Student: The target is bacterial L-rhamnose mutarotase: MKRKASIMFVHQDKYEEYKQRHDDIWPEMAEALKAHGAHHYSIFLDEETGRLFAYLEIEDEEKWRKMADTEVCQRWWKSMAPLMKTNSDFSPVAIDLKEVFYLD

The starting antibody Fv, numbered sequentially along each chain, is: VH: QVQLQQPGTDLVKPGASVKLSCKASGYPVSLGGMHWVKQRPGQGLEWIGNIDMEDGKINQNEKFKNKATLTVDKSSSTAYMHLSSLTSEDSAVYYCAIHLPRGSYWGQGTTLTVSS VL: DIVMTQSQKFMSTSVGDRVSVTCKASQNIINAVAWYQQKPGQSPKALIYSASKRISGVPDRFTGSGSGTDFTLTISDVQSEDLTEYFCEQNLGQPLTFGGGTKLEIK

Computed backbone of the complex, before any changes:
């Protein structure tokens, strides 16, 4: 399993709605995440800045990259776009983070 | 695969209007927006706006609000851009484009010539 | 509007060289930058999105880097077909805006 972390950006007036939408995540979206090899997926919010710190573990890099090609992922991104900073294709603006420490 | 088909050329007179088309195939209309981009010879690219192919919602560059009108025919998966009150400044190549996570798809462009 | 500036309109290079095309945003756009290649008479082709992510099918010799306001497209081992024009685009804010372009020419 490979560990991945990233930063995304939620709008300051949308924190509660962002959490609620994930609490009510579409069953098909959750199934797609798992089918594409995602495990231990956590998202943490820094309320002072609107930064979201995402962490997950993936089985395979190429399998995970195909998640973006699914219709459910693209619909999810479009539905979430009003809450956060996105690219023109509705994918979240995301900064990949470098792992600098791991303790087993 | 996604394909965007545009007419190759159009010749119009000053003061007239034109309706440019962009037909999408291999693309779920429910997912994306159609973008329109202007490119004059020897000049850069200008974003005109986009239109949601499903619900028709428009985001448009203010520079073009009195020049371009975007519409969509969902049943034919075709986006349209109506350009009004044409002048020589409107002579350009007009591209339609769709942006997806794995890449963007561009039409071949319509070369519009405004000449008397 | 967010202004994207490509300060070099022309750059001379040779096949096999390493060349870097730069783009500067007028404000922080995080990594919301795409790079396009455009050959004469053709539509733009996307190379890089999110500043550093390569589009599928784009050769490994194309790499993107930078964040915030300063972005770079680097072409290692330049091929003859790479001697054409490159544009950056920001897609964080509307209107979407493009750099003015940089044309790579043979030295």
């Amino acid at each position: 399993m490979k560990r991945k972390a990233s930063i995304m950006f939620v709008h300051q007036d949308k924190y509660e709605e962002y959490k609620q939408r994930h609490d009510d995540i579409w069953p098909e979206m959750a199934e797609a995440l798992k089918a594409h090899g995602a495990h231990h997926y956590s998202i943490f919010l820094d309320e002072e800045t609107g930064r979201l710190f995402a962490y997950l573990e993936i089985e395979d890099e190429e399998k995970w990259r195909k998640m973006a090609d699914t219709e459910v992922c693209q619909r999810w991104w479009k539905s979430m776009a009003p809450l956060m900073k996105t690219n023109s294709d509705f994918s979240p603006v995301a900064i990949d983070l470098k792992e600098v420490f791991y303790l087993d | 695969q996604v394909q965007l088909q545009q007419p190759g050329t159009d010749l119009v007179k000053p003061g007239a209007s034109v309706k440019l088309s962009c037909k999408a195939s291999g693309y779920p209309v429910s997912l994306g927006g159609m973008h329109w981009v202007k490119q004059r010879p020897g000049q850069g690219l200008e974003w005109i706006g986009n239109i949601d192919m499903e619900d028709g919602k428009i985001n448009q560059n203010e520079k073009f609000k009195n020049k371009a009108t975007l519409t969509v025919d969902k049943s034919s998966s075709t986006a349209y851009m109506h350009l009004s009150s044409l002048t020589s400044e409107d002579s350009a190549v007009y591209y339609c484009a769709i942006h997806l996570p794995r890449g963007s798809y561009w039409g071949q462009g319509t070369t519009l010539t405004v000449s008397s | 509007d967010i202004v994207m500036t490509q300060s070099q309109k022309f750059m001379s290079t040779s096949v096999g060289d390493r060349v870097s095309v730069t783009c500067k945003a007028s404000q922080n756009i995080i990594n919301a930058v795409a790079w396009y290649q455009q050959k004469p008479g053709q539509s733009p082709k996307a190379l890089i999105y999110s500043a550093s992510k390569r589009i599928s099918g784009v050769p490994d010799r194309f790499t993107g880097s930078g964040s915030g306001t300063d972005f770079t497209l680097t072409i290692s081992d330049v091929q003859s077909e790479d001697l054409t024009e490159y544009f950056c685009e920001q897609n964080l804010g509307q209107p979407l805006t493009f750099g003015g372009g940089t044309k790579l020419e043979i030295k």

Tutor: All the structures and binding effects here come from computation, not measurement.

Student: Heavy-chain H:Leu100 grazes the target's Asp89, and H:Arg102 packs against and salt-bridges its Asp69. Is binding gained or reduced with H:Leu100Lys + H:Arg102Lys?

Tutor: Sharply reduced, by prediction, with no reliable pose. Lysine keeps arginine's charge but may not reproduce its hold on Asp69, though either change could be responsible.

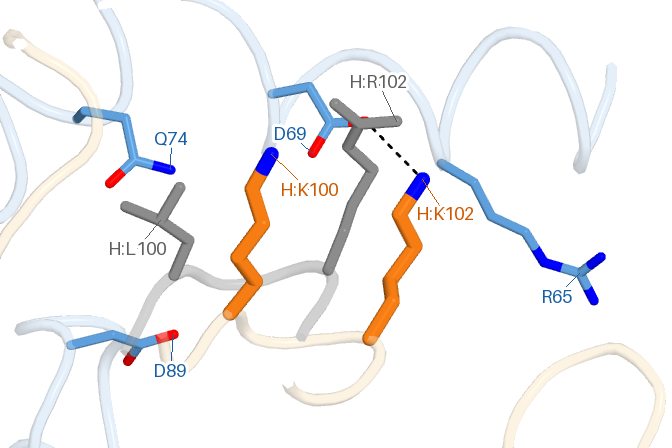
H:Leu100Lys + H:Arg102Lys near target Asp69 and Asp89, with old side chains gray, new ones orange and target residues blue. Here and below, any dashes link polar atoms that lie close in one sampled model; the text follows the consensus of the predictions, so the two can differ.

Student: Light-chain L:Ser50 brushes Asn87, and L:Leu92 rests against Lys85, the unprefixed residues being the target's. Does L:Ser50Gly + L:Leu92Phe make a weaker binder?

Tutor: Yes, a much weaker one is predicted, and its placement is uncertain. Glycine may loosen the loop, or the ring may fit poorly beside Lys85.

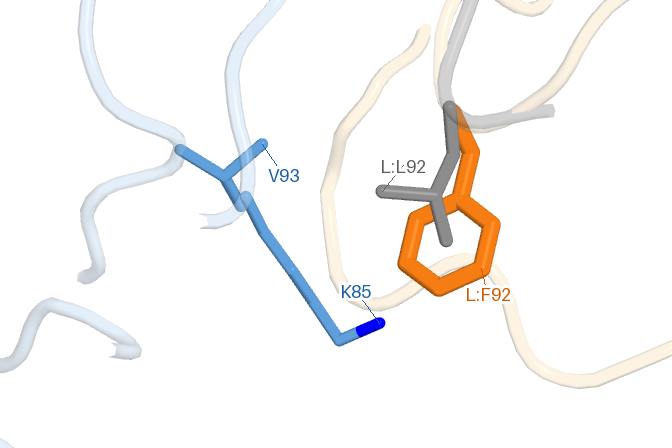
L:Leu92Phe beside target Lys85 and Val93.

Student: L:Asn91 lightly touches Thr86, Asn87 and Ser88. Is binding impaired by L:Asn91Leu?

Tutor: Yes, severely in the model, which finds no convincing pose. Leucine may suit this polar loop badly, but such faint contacts explain little.

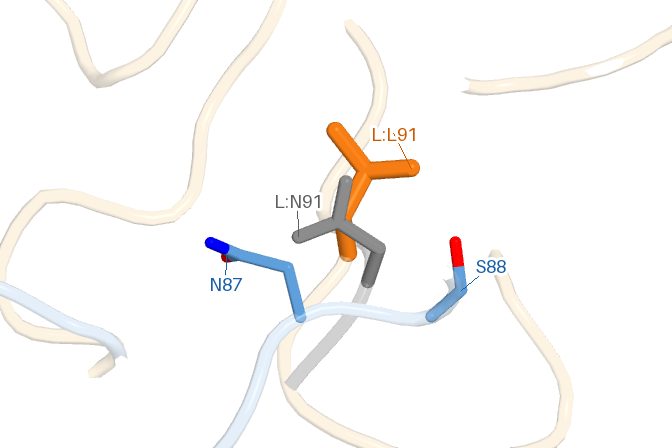
L:Asn91Leu beside target Asn87 and Ser88.

Student: H:Asp52 salt-bridges Lys78, while L:Ile30 nestles against Phe9, Val93 and Ile95. What's the likely effect of H:Asp52Asn + L:Ile30Met?

Tutor: Likely a large loss, with no dependable complex predicted. The mutant removes a charge and reshapes a hydrophobic contact, and either could matter.

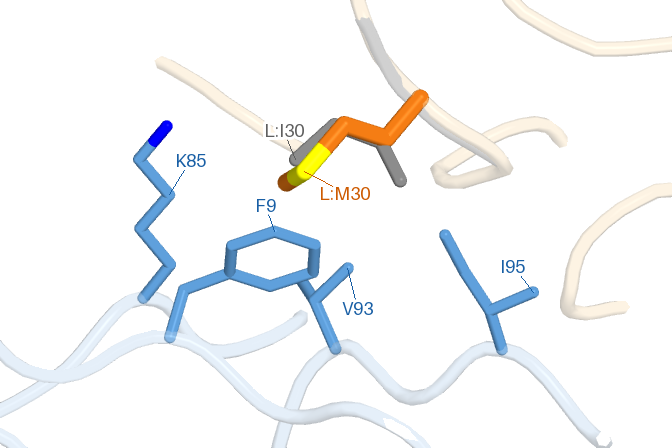
L:Ile30Met, laid onto the earlier design's pose, near target Phe9, Val93 and Ile95.

Student: H:Pro101 lies against Ala68, Gln74, Trp77 and Asp89. Should I prioritize H:Pro101Tyr + L:Ile30Ala, which also replaces that isoleucine?

Tutor: No, predicted binding falls steeply and the pose is unresolved. Tyrosine may crowd proline's niche, while alanine may leave the hydrophobic patch uncovered.

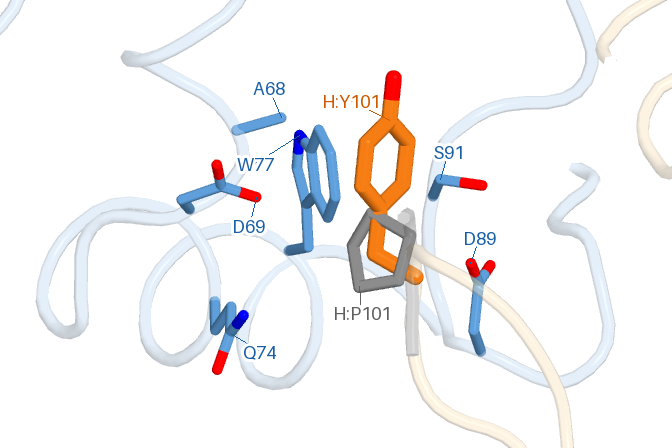
H:Pro101Tyr among target Ala68, Gln74, Trp77 and Asp89.

Student: Is binding gained or reduced with L:Ile30Leu alone, at that Phe9, Val93 and Ile95 patch?

Tutor: Greatly reduced in the prediction, without a trustworthy pose. Leucine is isoleucine's isomer, so the position of the branch probably matters, beyond hydrophobicity.

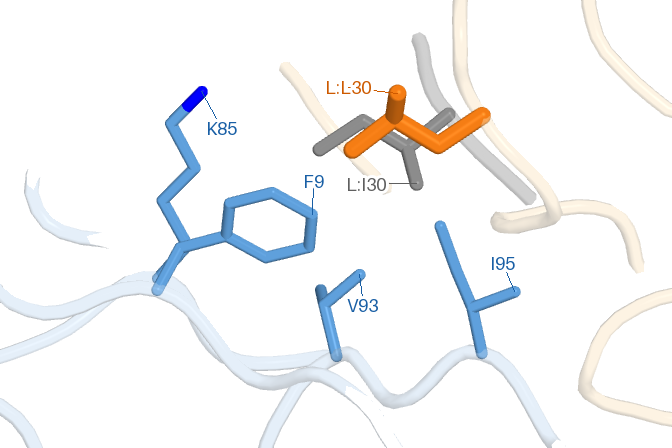
L:Ile30Leu facing target Phe9, Val93 and Ile95.

Student: Back to the leucine against Lys85: does L:Leu92Tyr weaken the binder?

Tutor: Yes, it is predicted to be weaker, and no pose is secure. Leucine may fit along lysine's hydrocarbon stem better than a broad ring does.

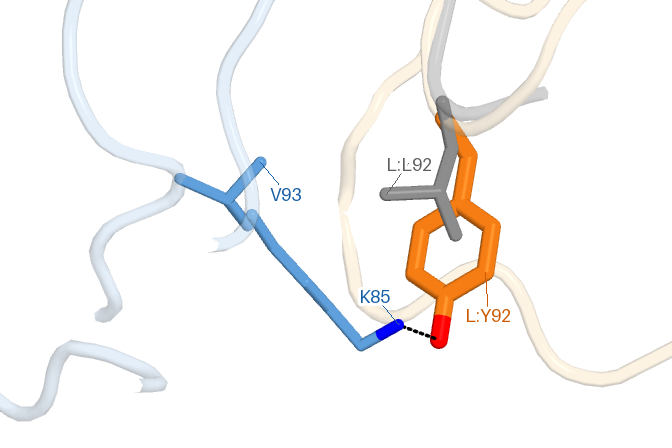
L:Leu92Tyr beside target Lys85 and Val93.

Student: H:Gly32 makes no lasting contact, and H:His35 skims Ser88. Is binding impaired by H:Gly32Gln + H:His35Asn?

Tutor: Not at all; predicted binding is enhanced, and this mutant replaces the starting design as the incumbent. H:Gln32 packs against Asp89 and Phe90, while H:Asn35 has no steady contact. Salt bridges also appear from H:Glu54 to Arg75 and from L:Lys53 to Asp96. Glutamine plausibly fills a gap, but neither change is tried alone.

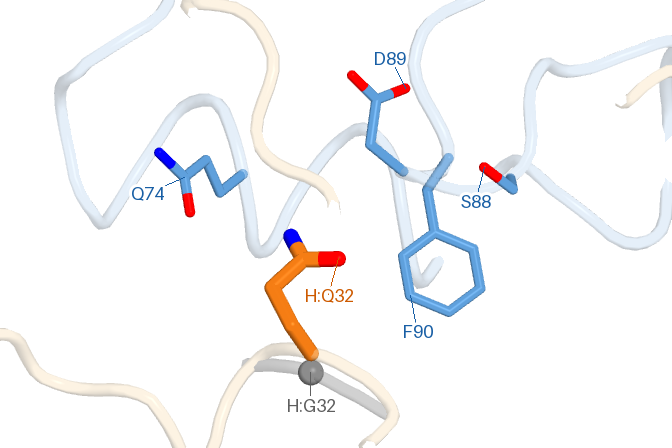
H:Gly32Gln near target Asp89 and Phe90.

Student: L:Asn91 still only grazes Thr86, Asn87 and Ser88. What's the likely effect of L:Asn91Trp?

Tutor: Likely no real change, so the incumbent stays. Tryptophan packs against Asn87 and Ser88, with a backbone-to-backbone hydrogen bond to the latter. Evidently bulk can fit here, but added contact need not help.

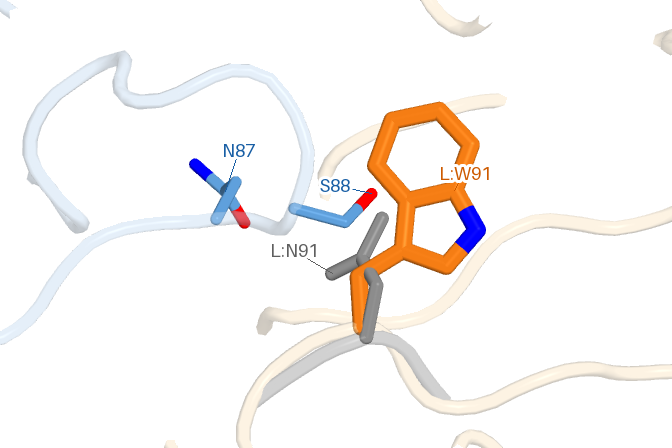
L:Asn91Trp beside target Asn87 and Ser88.

Student: H:Arg102 pairs with Asp69, and L:Leu92 now just brushes Lys85, Thr86 and Val93. Should I prioritize H:Arg102Ser + L:Leu92Phe?

Tutor: No, computed binding drops heavily, leaving no credible pose. Serine cannot form the salt bridge, but phenylalanine also appeared in an earlier poor mutant, so the cause is unclear.

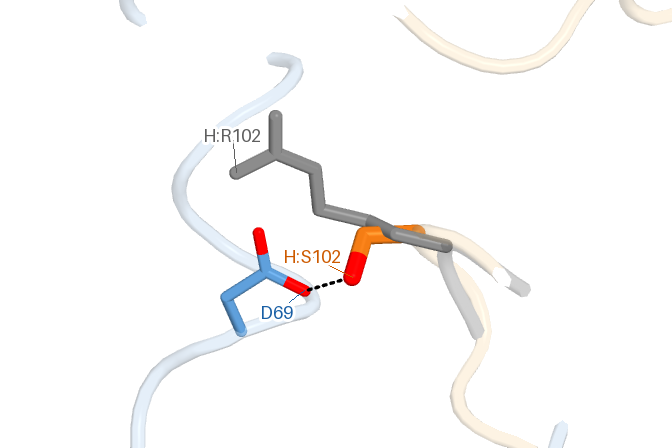
H:Arg102Ser near target Asp69.

Student: H:Leu31 leans on Glu71 and Arg75. Is binding gained or reduced with H:Leu31Glu?

Tutor: Reduced, the model says. The glutamate packs against Gln74 and Arg75 and salt-bridges Lys78, but sits near the like-charged Glu71, and H:Glu54 loses its bridge to Arg75. Those costs probably outweigh the new pairing.

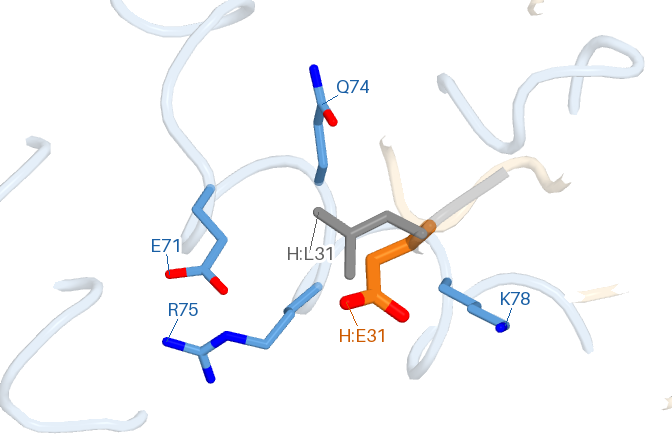
H:Leu31Glu among target Glu71, Gln74, Arg75 and Lys78.

Student: H:Pro28 has no steady contact with the target. Does H:Pro28Leu make a weaker binder?

Tutor: Not weaker; much stronger by prediction, and it becomes the incumbent. Leucine packs against Glu71 and Gln74, and H:His99 now meets Ser88. It probably covers the hydrocarbon parts of those helix side chains, and removing proline may also let the loop settle.

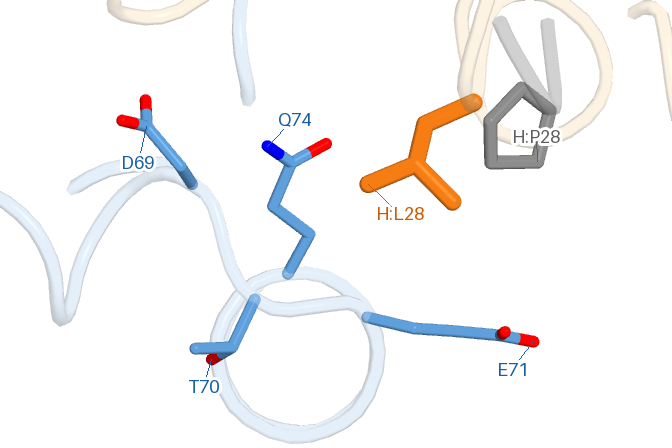
H:Pro28Leu near target Glu71 and Gln74.

Student: L:Ala32 also lacks a lasting contact. Is binding impaired by L:Ala32Val?

Tutor: No, it's preserved in the model, and the incumbent stands. Valine reaches Val93, but H:Gln32 stops packing against Asp89, so the two may cancel.

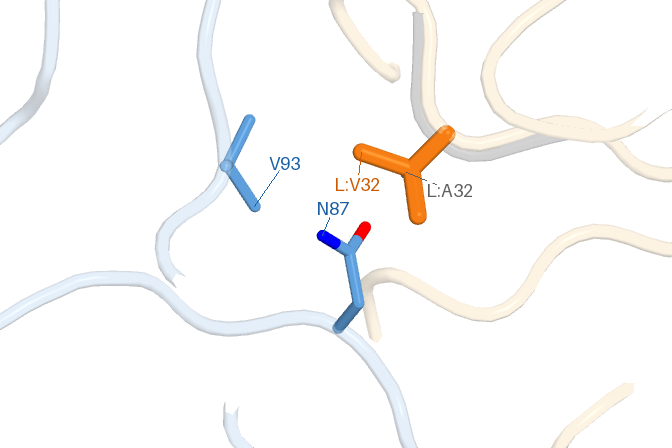
L:Ala32Val near target Asn87 and Val93.

Student: In the incumbent, L:Leu92 rests on Lys85. What's the likely effect of L:Leu92Glu?

Tutor: Likely a loss in binding, although glutamate does salt-bridge Lys85. An exposed charge pair may not repay the cost of shedding water and giving up leucine's nonpolar fit.

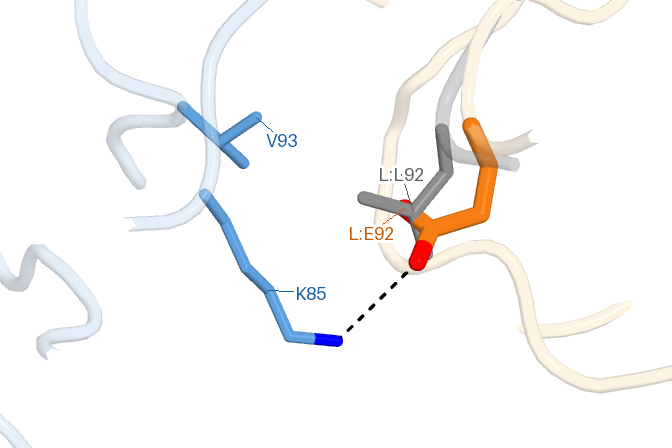
L:Leu92Glu beside target Lys85 and Val93.

Student: L:Ile30 covers Phe9, Val93 and Ile95, and L:Lys53 salt-bridges Asp96. Should I prioritize L:Ile30Val + L:Lys53Tyr?

Tutor: No, expected binding falls. Valine keeps all three partners, while tyrosine hydrogen-bonds to Asp96. H:Gln32 and H:Arg102 gain hydrogen bonds to the target's backbone, H:Pro101 trades Ala68 for Trp77, and H:His99 leaves Ser88. The lost charge pair or valine's smaller size could be the cost.

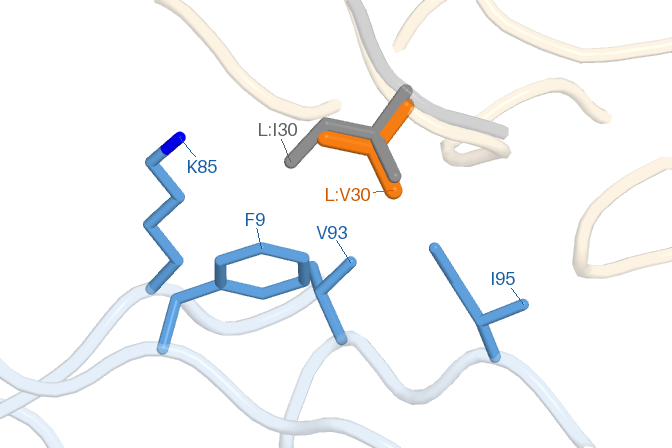
L:Ile30Val facing target Phe9, Val93 and Ile95.

Student: H:Leu28 packs against Glu71 and Gln74, and H:Glu54 bridges Arg75 and Lys78. Is binding gained or reduced with H:Leu28Phe + H:Glu54Gln?

Tutor: Markedly reduced, as computed. Phenylalanine sits on Thr70 and Glu71, and glutamine merely brushes Lys78. H:Gln32 loses its packing against Asp89 and Phe90, as does H:His99 against Ser88. Both the missing salt bridges and the bulkier ring may contribute.

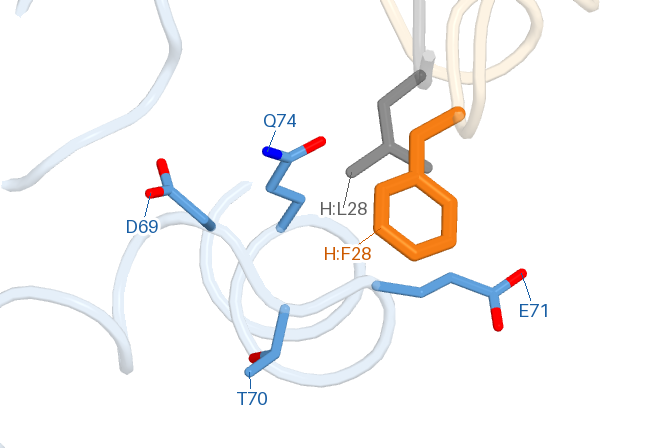
H:Leu28Phe near target Thr70, Glu71 and Gln74.

Student: L:Asn91 remains in faint contact with Thr86, Asn87 and Ser88. Does L:Asn91Ser weaken the binder?

Tutor: No, it is predicted to be stronger and becomes the incumbent. Serine only grazes Thr86 and Ser88, and H:Pro101 loses its packing on Asp89, so the contacts don't explain the gain. Nor does size alone, since tryptophan was tolerated and leucine was not, albeit in earlier designs.

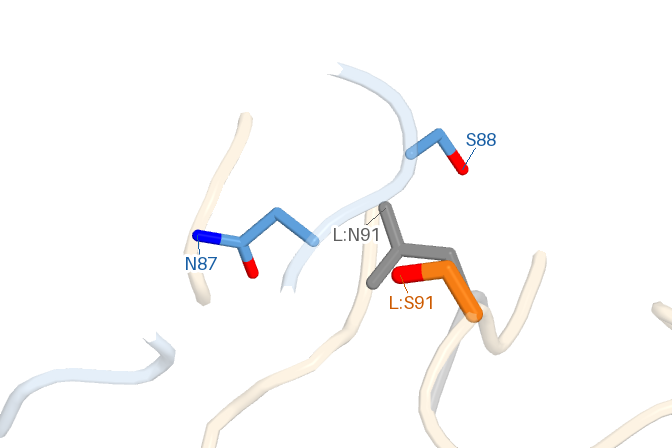
L:Asn91Ser beside target Asn87 and Ser88.

Student: Neither H:Gly103 nor L:Ile55 touches the target consistently. Is binding impaired by H:Gly103Asn + L:Ile55Val?

Tutor: No, predicted binding is preserved, and the incumbent stays. Neither new residue makes steady contact, which may be why. H:Arg102 now packs against Arg65, perhaps offset by their like charges.

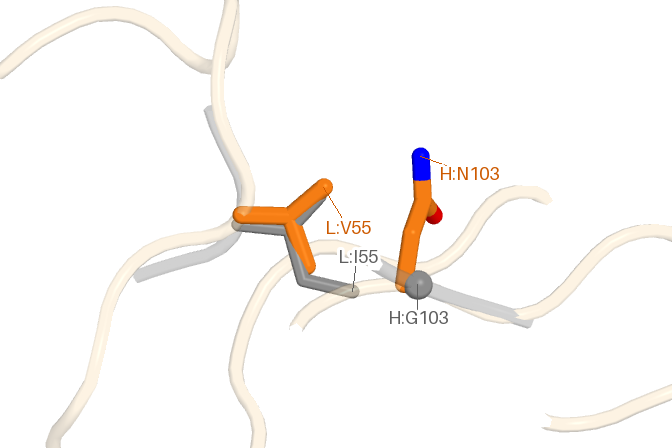
H:Gly103Asn + L:Ile55Val, with no target residue close enough to draw.

Student: Which design comes out best overall?

Tutor: The one carrying H:Pro28Leu + H:Gly32Gln + H:His35Asn + L:Asn91Ser. It has a confidently modelled interface and is predicted to bind far better than the start: VH: QVQLQQPGTDLVKPGASVKLSCKASGYLVSLQGMNWVKQRPGQGLEWIGNIDMEDGKINQNEKFKNKATLTVDKSSSTAYMHLSSLTSEDSAVYYCAIHLPRGSYWGQGTTLTVSS VL: DIVMTQSQKFMSTSVGDRVSVTCKASQNIINAVAWYQQKPGQSPKALIYSASKRISGVPDRFTGSGSGTDFTLTISDVQSEDLTEYFCEQSLGQPLTFGGGTKLEIK

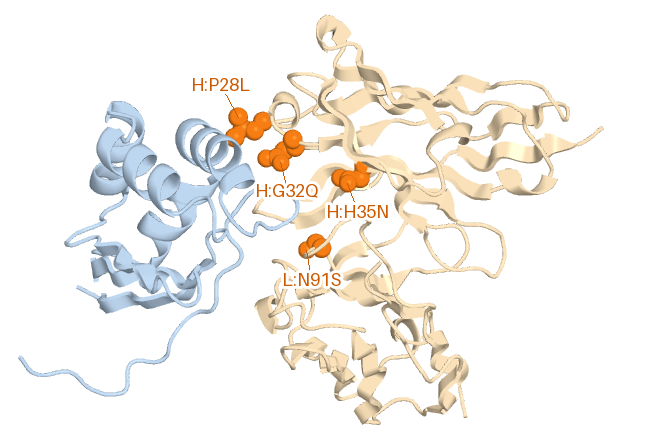
The whole final complex, with the target pale blue, the binder pale orange and side chains that differ from the start as orange spheres.

Student: What does this target want from a binder?

Tutor: Along its helical face, the predictions favor leucine at H:28 against Glu71 and Gln74, and at H:31 against Arg75. Glutamine at H:32, introduced together with H:Asn35, hydrogen-bonds to Gln74 and packs on Phe90. Compact H:Pro101 fits against Ala68 and Gln74, and H:His99 against Ser88 and Asp89. On the light chain, they favor isoleucine at L:30 for Phe9, Val93 and Ile95, leucine at L:92 for Lys85, and serine at L:91. H:Tyr27 and L:Asn31 add hydrogen bonds to the backbone of Asp69 and Ala94.

They also favor keeping the complementary charges: H:Asp52 and H:Glu54 toward Lys78, H:Glu54 toward Arg75, H:Arg102 toward Asp69, and L:Lys53 toward Asp96. These, like H:Pro101, change only alongside other residues, so their individual worth is uncertain. The predictions argue against leucine at L:30 or L:91, aromatic rings at L:92, and swapping the leucines at H:31 or L:92 for glutamate, even when a salt bridge results.